# A nanobody against a Pseudomonadota Nudix hydrolase domain-containing protein

Target sequence: MTAIKTKALCIFRYQDKVLLSQGYDPSTDETYFRPIGGGIEFGETSRQAVEREVFEEIDQQMTDAKLLCVLENLFSFDGQPGHEIVFVYEAKFMDETLYKQPEIQGRESTGLSYIARWLSEEQITLKQYPVYPKGIEYWLFK

Starting nanobody (both chains numbered sequentially, without an antibody scheme): QVQLVESGGGLVQPGRSLRLSCAASGYPLSLYSSAWYRQAPGKQRELVASISRKGGTLYADSVKGRFTISRDNGKNTVYLQMNSLKPEDTAVYYCNVALRIYWGQGTQVTVSS

Folding the sequences together gives this model.
Amino acid sequence: MTAIKTKALCIFRYQDKVLLSQGYDPSTDETYFRPIGGGIEFGETSRQAVEREVFEEIDQQMTDAKLLCVLENLFSFDGQPGHEIVFVYEAKFMDETLYKQPEIQGRESTGLSYIARWLSEEQITLKQYPVYPKGIEYWLFK
Amino acid sequence: QVQLVESGGGLVQPGRSLRLSCAASGYPLSLYSSAWYRQAPGKQRELVASISRKGGTLYADSVKGRFTISRDNGKNTVYLQMNSLKPEDTAVYYCNVALRIYWGQGTQVTVSS
Repeated sequence: MTAIKTKALCIFRYQDKVLLSQGYDPSTDETYFRPIGGGIEFGETSRQAVEREVFEEIDQQMTDAKLLCVLENLFSFDGQPGHEIVFVYEAKFMDETLYKQPEIQGRESTGLSYIARWLSEEQITLKQYPVYPKGIEYWLFK
Repeated sequence: QVQLVESGGGLVQPGRSLRLSCAASGYPLSLYSSAWYRQAPGKQRELVASISRKGGTLYADSVKGRFTISRDNGKNTVYLQMNSLKPEDTAVYYCNVALRIYWGQGTQVTVSS
């Protein structure tokens, strides 16, 4: 794969926790975490993409979206190299009941289901959970 | 760029103690979590102990009660006190900072009767 992809991800915060989707990389036998989001489609801004992805995947609207940073992500997943330019947002859920749900069901456009979980900095750092993209950990907890 | 230098490894008899040090430069350790990992020959690198920015700690079951991770922000150094060492603790020990981003070169610990 030689194509550079563009992604938009959103950090949702509540108290000392952030919402991260849980994934699994079979090539490393690792469970990993990342903020919710997905690919930027032709004709979209990164803000439009992240708003669309959150709605499509967990059926939620966001407010107060703010661009935090842009990350260059060079990685390997399932034995394949990847290269992404990642726009990282923070925002709030319009529906505040989400903050009381310890797990939130999501579905990628492929139909693959996932669970997003509220995780504290303490949980992530003590358990040494892999978080992606690299560099995101500087932005997860202010 | 953070640079990490481990020291304190060596050859010791079972039941003895060692203290590993990981001196950091470039950025204050107070801004990051730190951890010690180890890798025995032919095995995957495994987490030994971690310390959060707030000072919380976590230990692998195999070292709990014997090893203590600590951090001295004034010296910008993270430590691993290893007591009651066993042959199965033999490995290269690696210092990690910032959730697997920055790694030291490793220091060998050998516990041999």

None of these binders was made or assayed, so every structure and binding effect is a prediction.

## Charged contacts of CDR3 and CDR2

The first mutant carried R100K in CDR3, and predicted binding rose. Lysine kept the salt bridge that arginine had made with target E30, so the local contact did not explain the gain. Elsewhere, binder S33 gained a hydrogen bond to target E137, and binder R53 one to the backbone of target F141. Binder I101 moved from target E137 and Y138 to K134, while binder L58 lost target K127. The smaller cation may have let the loops settle differently. This mutant became the incumbent.

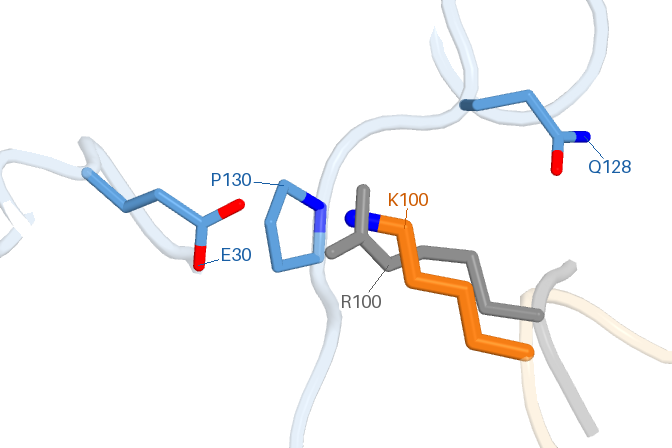
R100K near target E30, Q128 and P130, with the old side chain gray, the new one orange and target residues blue. Throughout, dashed lines are the polar contacts of just the one model drawn; the text counts only contacts that most of the models share.

Introducing S33G/S52N/R53Y sharply decreased the computed affinity, and the model could not place the mutant reliably. In the incumbent, S33 of CDR1 had touched target T125 and hydrogen-bonded to E137. In CDR2, S52 had hydrogen-bonded to target E122, and R53 had formed a salt bridge with E121. Tyrosine could not supply that positive charge, but the loss could not be assigned to any single swap.

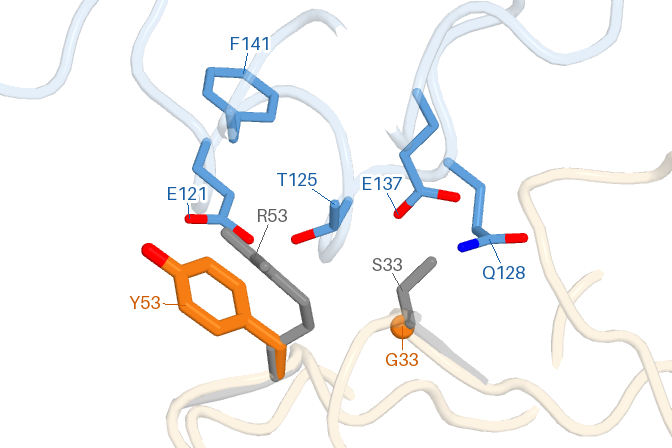
R53Y and S33G laid onto the earlier pose, with target E121, T125, E137 and F141.

## Around target T125, L126 and Q128

For S50L, the verdict was much weaker predicted binding. Binder S50, in CDR2, had lain against target L126 and hydrogen-bonded to its backbone. Leucine might seem a natural partner for another leucine, yet no dependable complex emerged. The swap removed a hydroxyl and added bulk, which suggested that this site needed a small, polar side chain.

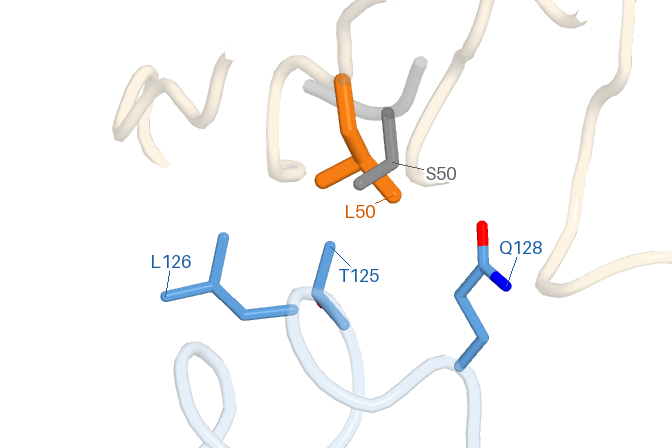
S50L beside target T125, L126 and Q128.

With L99M in CDR3, the complex was predicted to be less stable. Leucine had nestled against target I124, T125, Q128 and E137, and methionine reached all but E137. The hydrogen bonds from binder S33 to target E137 and from binder R53 to target F141 also went, as did the contact of binder A35 with target Q128, although binder L58 regained K127. Compact, branched leucine probably fitted this patch better than a long, flexible chain.

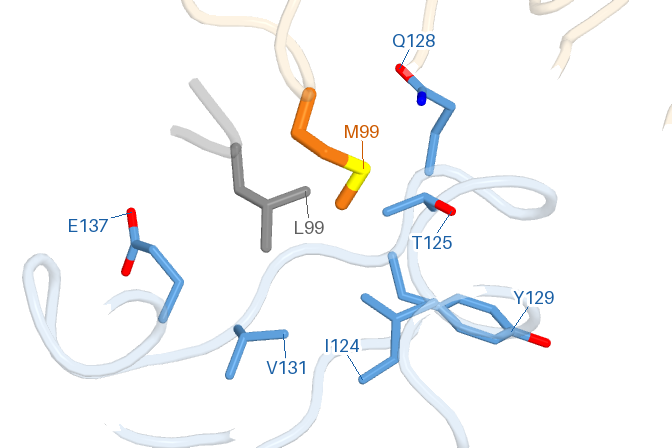
L99M among target I124, T125, Q128 and E137.

Introducing S33T greatly lowered the modelled affinity and left the binding mode uncertain. Serine had sat against target T125, bonding to E137 through both backbone and side chain. Threonine retained a hydroxyl, so its added methyl group was the likely problem. A branch so near the backbone may have crowded the target or distorted CDR1.

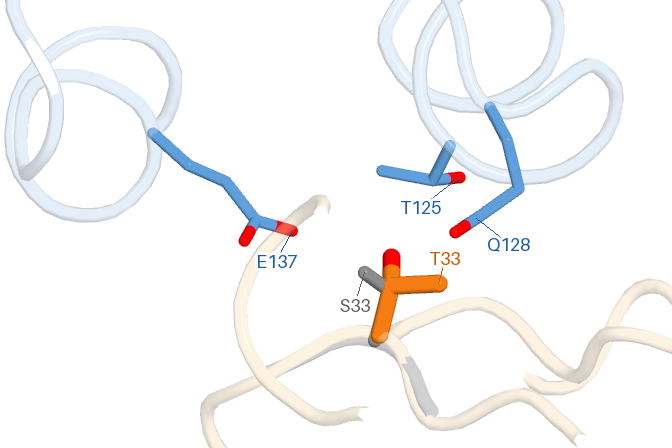
S33T laid onto the earlier pose, with target T125, Q128 and E137.

## Aromatic side chains across the loops

The next entry, L31F/L58W/I101L, was a predicted improvement on the incumbent. In CDR1, F31 rested on target Y138, which leucine had only grazed. In CDR2, W58 extended the old contact with target L126 to K127, plausibly because a broad ring can cover the aliphatic stem of a lysine. L101 in CDR3 kept the contact with target K134. Binder L47 also reached target K127, while binder Y32 slipped from Y138. The swaps could not be credited separately, and all were carried forward.

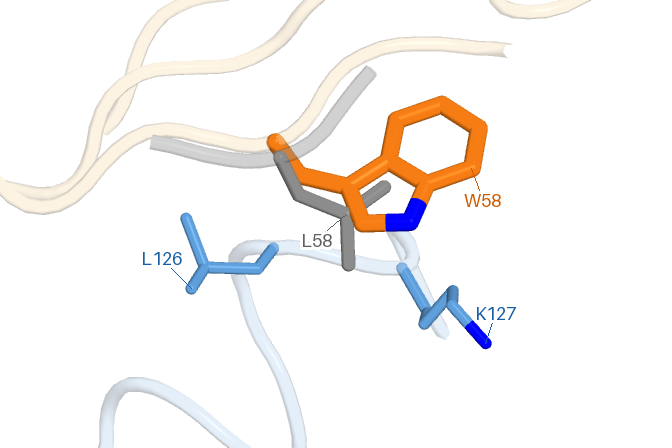
L58W next to target L126 and K127.

When Y32L/S52Y/R53W was tried, predicted binding dropped steeply, with no well-defined complex. Binder Y32 had only brushed target E137 and Y138, but S52 and R53 had made polar contacts with target E122 and E121. Replacing a small hydroxyl-bearing residue and a cation with bulky rings probably suited these glutamates poorly.

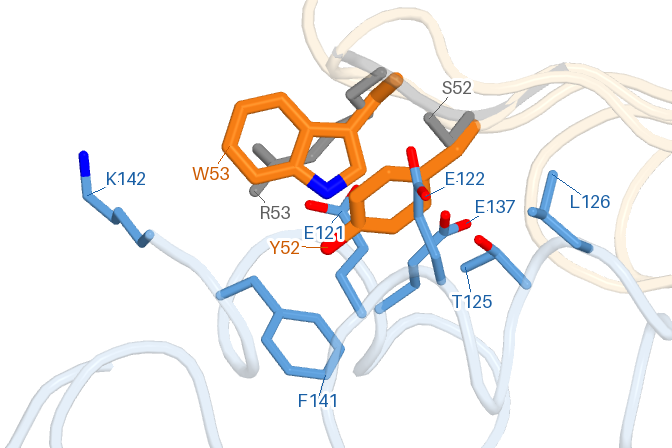
S52Y and R53W laid onto the earlier pose, with target E121, E122, L126 and F141.

## CDR2 and the base of CDR3

Introducing W58N/A98G/L99F markedly decreased the expected affinity, and the mutant found no convincing fit. Asparagine offered far less surface than tryptophan for target L126 and K127. Binder A98 had scarcely met target E137, though glycine could have loosened CDR3. Phenylalanine brought a rigid ring to the spot where leucine had contacted target T125, Q128, V131 and E137. Any of these could have contributed.

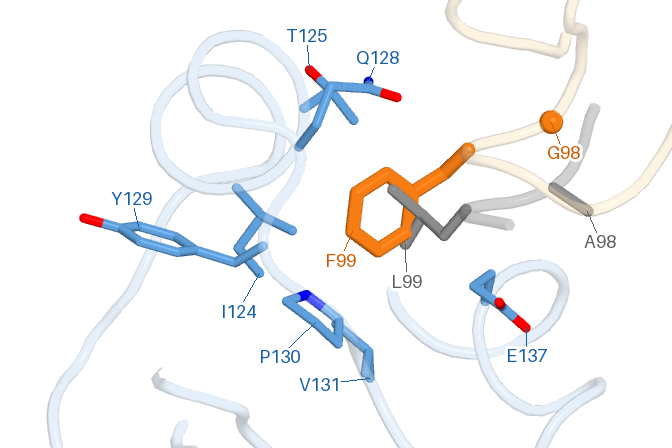
L99F and A98G near target T125, Q128, V131 and E137.

In short, R53W/G56V/K100R was predicted to bind much worse. Its position on the target was unresolved. Tryptophan removed the charge with which binder R53 had paired with target E121. Binder G56 had bonded to target E122 through its backbone, in a loop shape that valine might not tolerate. Arginine at 100 could in principle still pair with target E30, but it undid the earlier favorable swap.

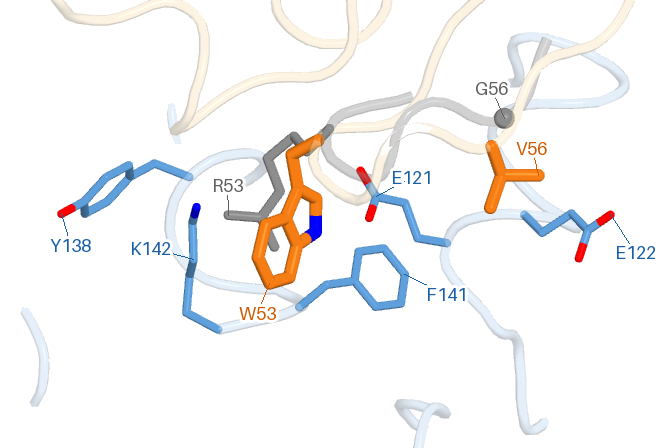
R53W and G56V near target E121, E122 and F141.

Given S52T/L99F/L101A, the modelled complex was far less stable and had no settled geometry. Threonine added a branch to the residue that had hydrogen-bonded to target E122, and alanine cut back the side chain that had lain on target K134. Phenylalanine again enlarged position 99, so crowding and lost packing were both possible causes.

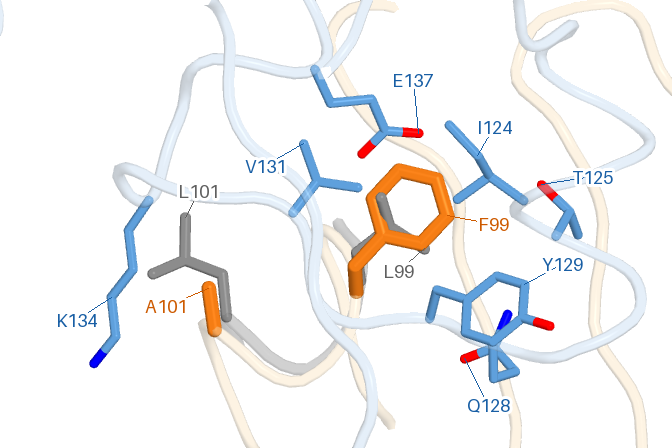
L99F and L101A with target T125, Q128, V131, K134 and E137.

Introducing I51L/T57D/L99F lowered the predicted affinity severely, again without a trustworthy placement. Binder I51 and T57, both in CDR2, had made only glancing contact with target L126. Suspicion therefore fell on L99F, now common to several heavy losses, as too bulky for its site. It was never tried alone, however, and the other swaps could have disturbed CDR2.

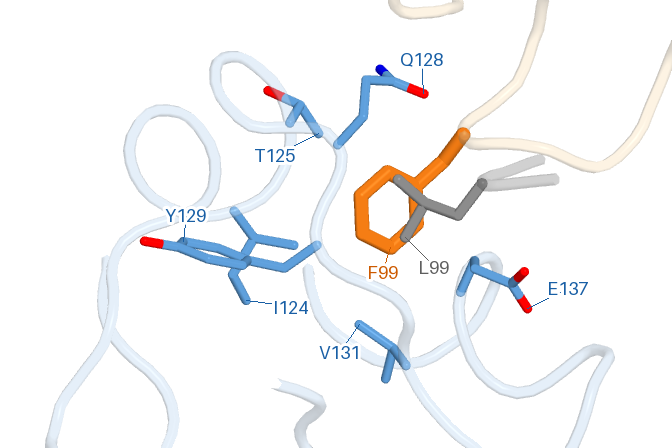
L99F among target T125, Q128, V131 and E137.

The entry S50I/R53K/K100R was a large predicted regression, and the model settled on no clear arrangement. Isoleucine, like leucine before it, could not replace the hydroxyl of binder S50 beside target L126. The other swaps preserved charge, though lysine might not have matched arginine's reach to both target E121 and F141. The earlier S50L result made position 50 a plausible cause.

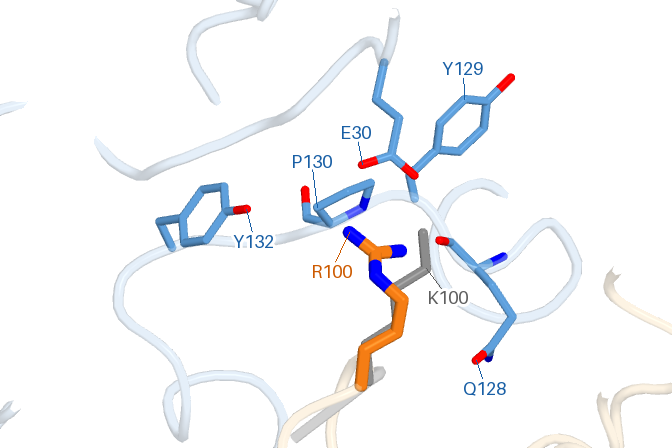
K100R laid onto the earlier pose, with target E30, Q128 and P130.

## CDR1 and its neighbors

With Y32M/S33V/L101I, binding fell sharply in the model. V33 still touched target T125 but lost the hydrogen bonds to E137. Neither M32 nor I101 held a lasting contact, whereas L101 had rested on target K134. Binder F31, A35 and R53 also lost packing against target Y138, Q128 and E121, respectively. The result echoed S33T, consistent with a branched residue fitting badly at 33.

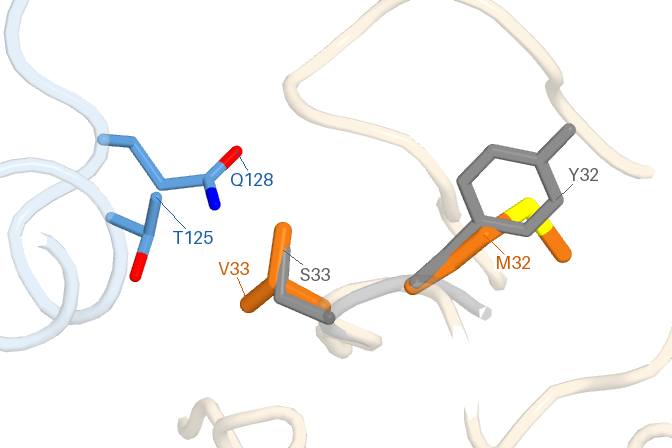
S33V and Y32M, with the old binder laid onto the new pose, near target T125 and Q128.

Introducing F31L/S33G/W58Y increased the predicted affinity. L31 gave up the contact with target Y138, while Y58 still covered target L126 and K127. G33 exchanged serine's contacts with target T125 and E137 for a backbone hydrogen bond to E121. Binder Y32 now lay against target E121 and E137 and bonded to the E137 backbone, although binder R53 lost its salt bridge to E121.

Removing the side chain at 33 may have let CDR1 reseat, but the swaps were not separated. S33G had earlier accompanied a large loss, so its effect or that of its companions had to be read in context. This mutant became the incumbent.

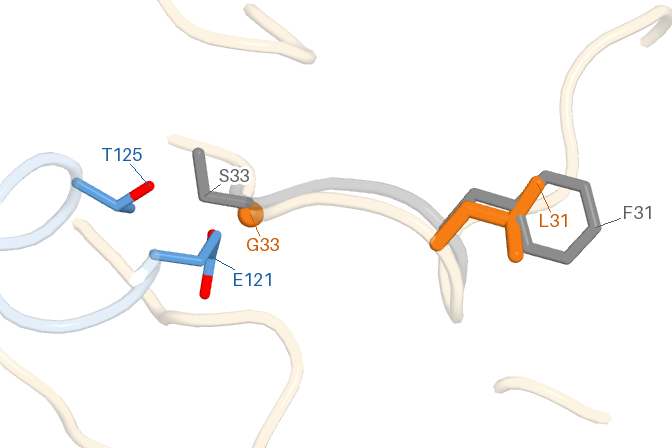
S33G and F31L, with the old binder laid onto the new pose, near target E121 and T125.

The verdict on L31F/G33T/K100Y was far poorer predicted binding, with no credible docking. Binder L31 had made no persistent contact, and K100 by then only skimmed target Q128 and E137. G33, however, had bonded to target E121 through its backbone. Threonine there was the likeliest burden, given its earlier effect alone.

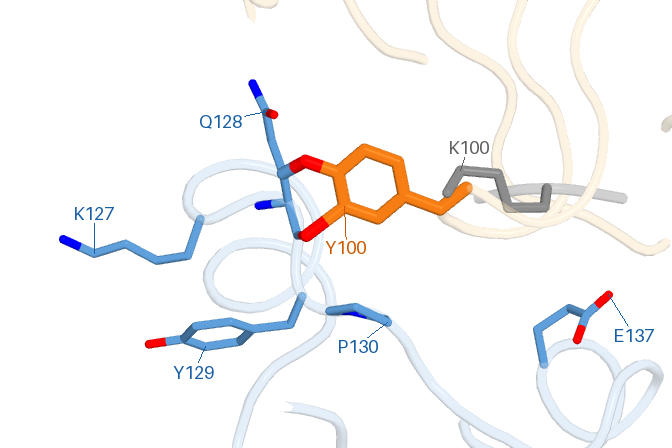
K100Y near target K127, Q128, P130 and E137.

With Y32K/K54S/L101M, the complex was expected to be much less stable. K32 formed a salt bridge with target E121, but gave up tyrosine's packing on target E121, E137 and F141 and its bond to the E137 backbone. In CDR2, S54 traded lysine's salt bridge with target D16 for a hydrogen bond to E122. M101 touched target E137 and Y138, as leucine had. Binder R53 regained its salt bridge to E121, while its backbone and that of G33 lost their bonds to that residue. The new ion pairs apparently did not repay the lost contacts.

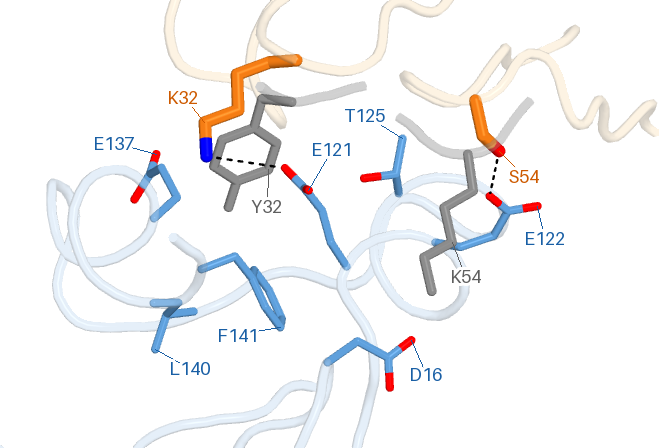
Y32K and K54S with target D16, E121, E122, E137 and F141.

## What the target wants from a binder

The best design came from the F31L/S33G/W58Y mutant. It differed from the start by S33G/L58Y/R100K/I101L and was predicted to bind far better, through a confidently modelled interface.

Final nanobody: QVQLVESGGGLVQPGRSLRLSCAASGYPLSLYGSAWYRQAPGKQRELVASISRKGGTYYADSVKGRFTISRDNGKNTVYLQMNSLKPEDTAVYYCNVALKLYWGQGTQVTVSS

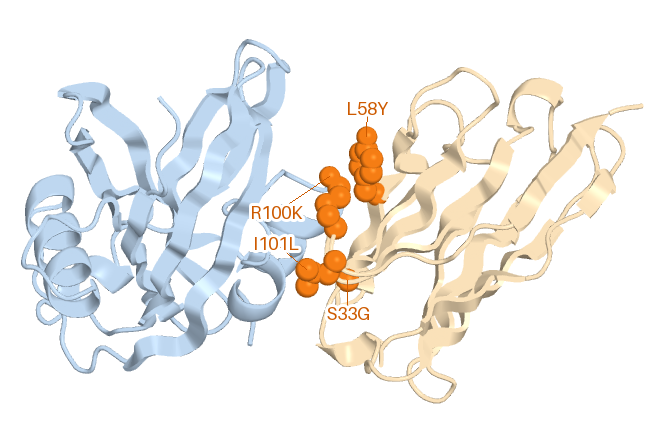
The whole final complex, with the target pale blue, the binder pale orange and the side chains that differ from the start as orange spheres.

The predictions favored a small, unbranched residue at binder position 33, ultimately glycine, beside a tyrosine at 32 that spanned target E121, E137 and F141. In CDR2, they favored serine at 50 for the target L126 backbone and an aromatic ring at 58 over L126 and K127. The best design also kept S52 and G56 for target E122, R53 for E121 and F141, and K54 for D16, though none was changed alone.

In CDR3, leucine was preferred at 99, against target I124, Q128, V131 and E137. Lysine was preferred to arginine at 100, although the bridge to target E30 did not persist, and leucine at 101 lay on target E137 and Y138. Binder A35, Y37 and L47 surrounded target Q128 and were never varied.

The clearest things to avoid, according to the predictions, were threonine at 33, leucine at 50 and methionine at 99. Large rings at 52, 53 and 99 also fared badly, though always in the company of other swaps.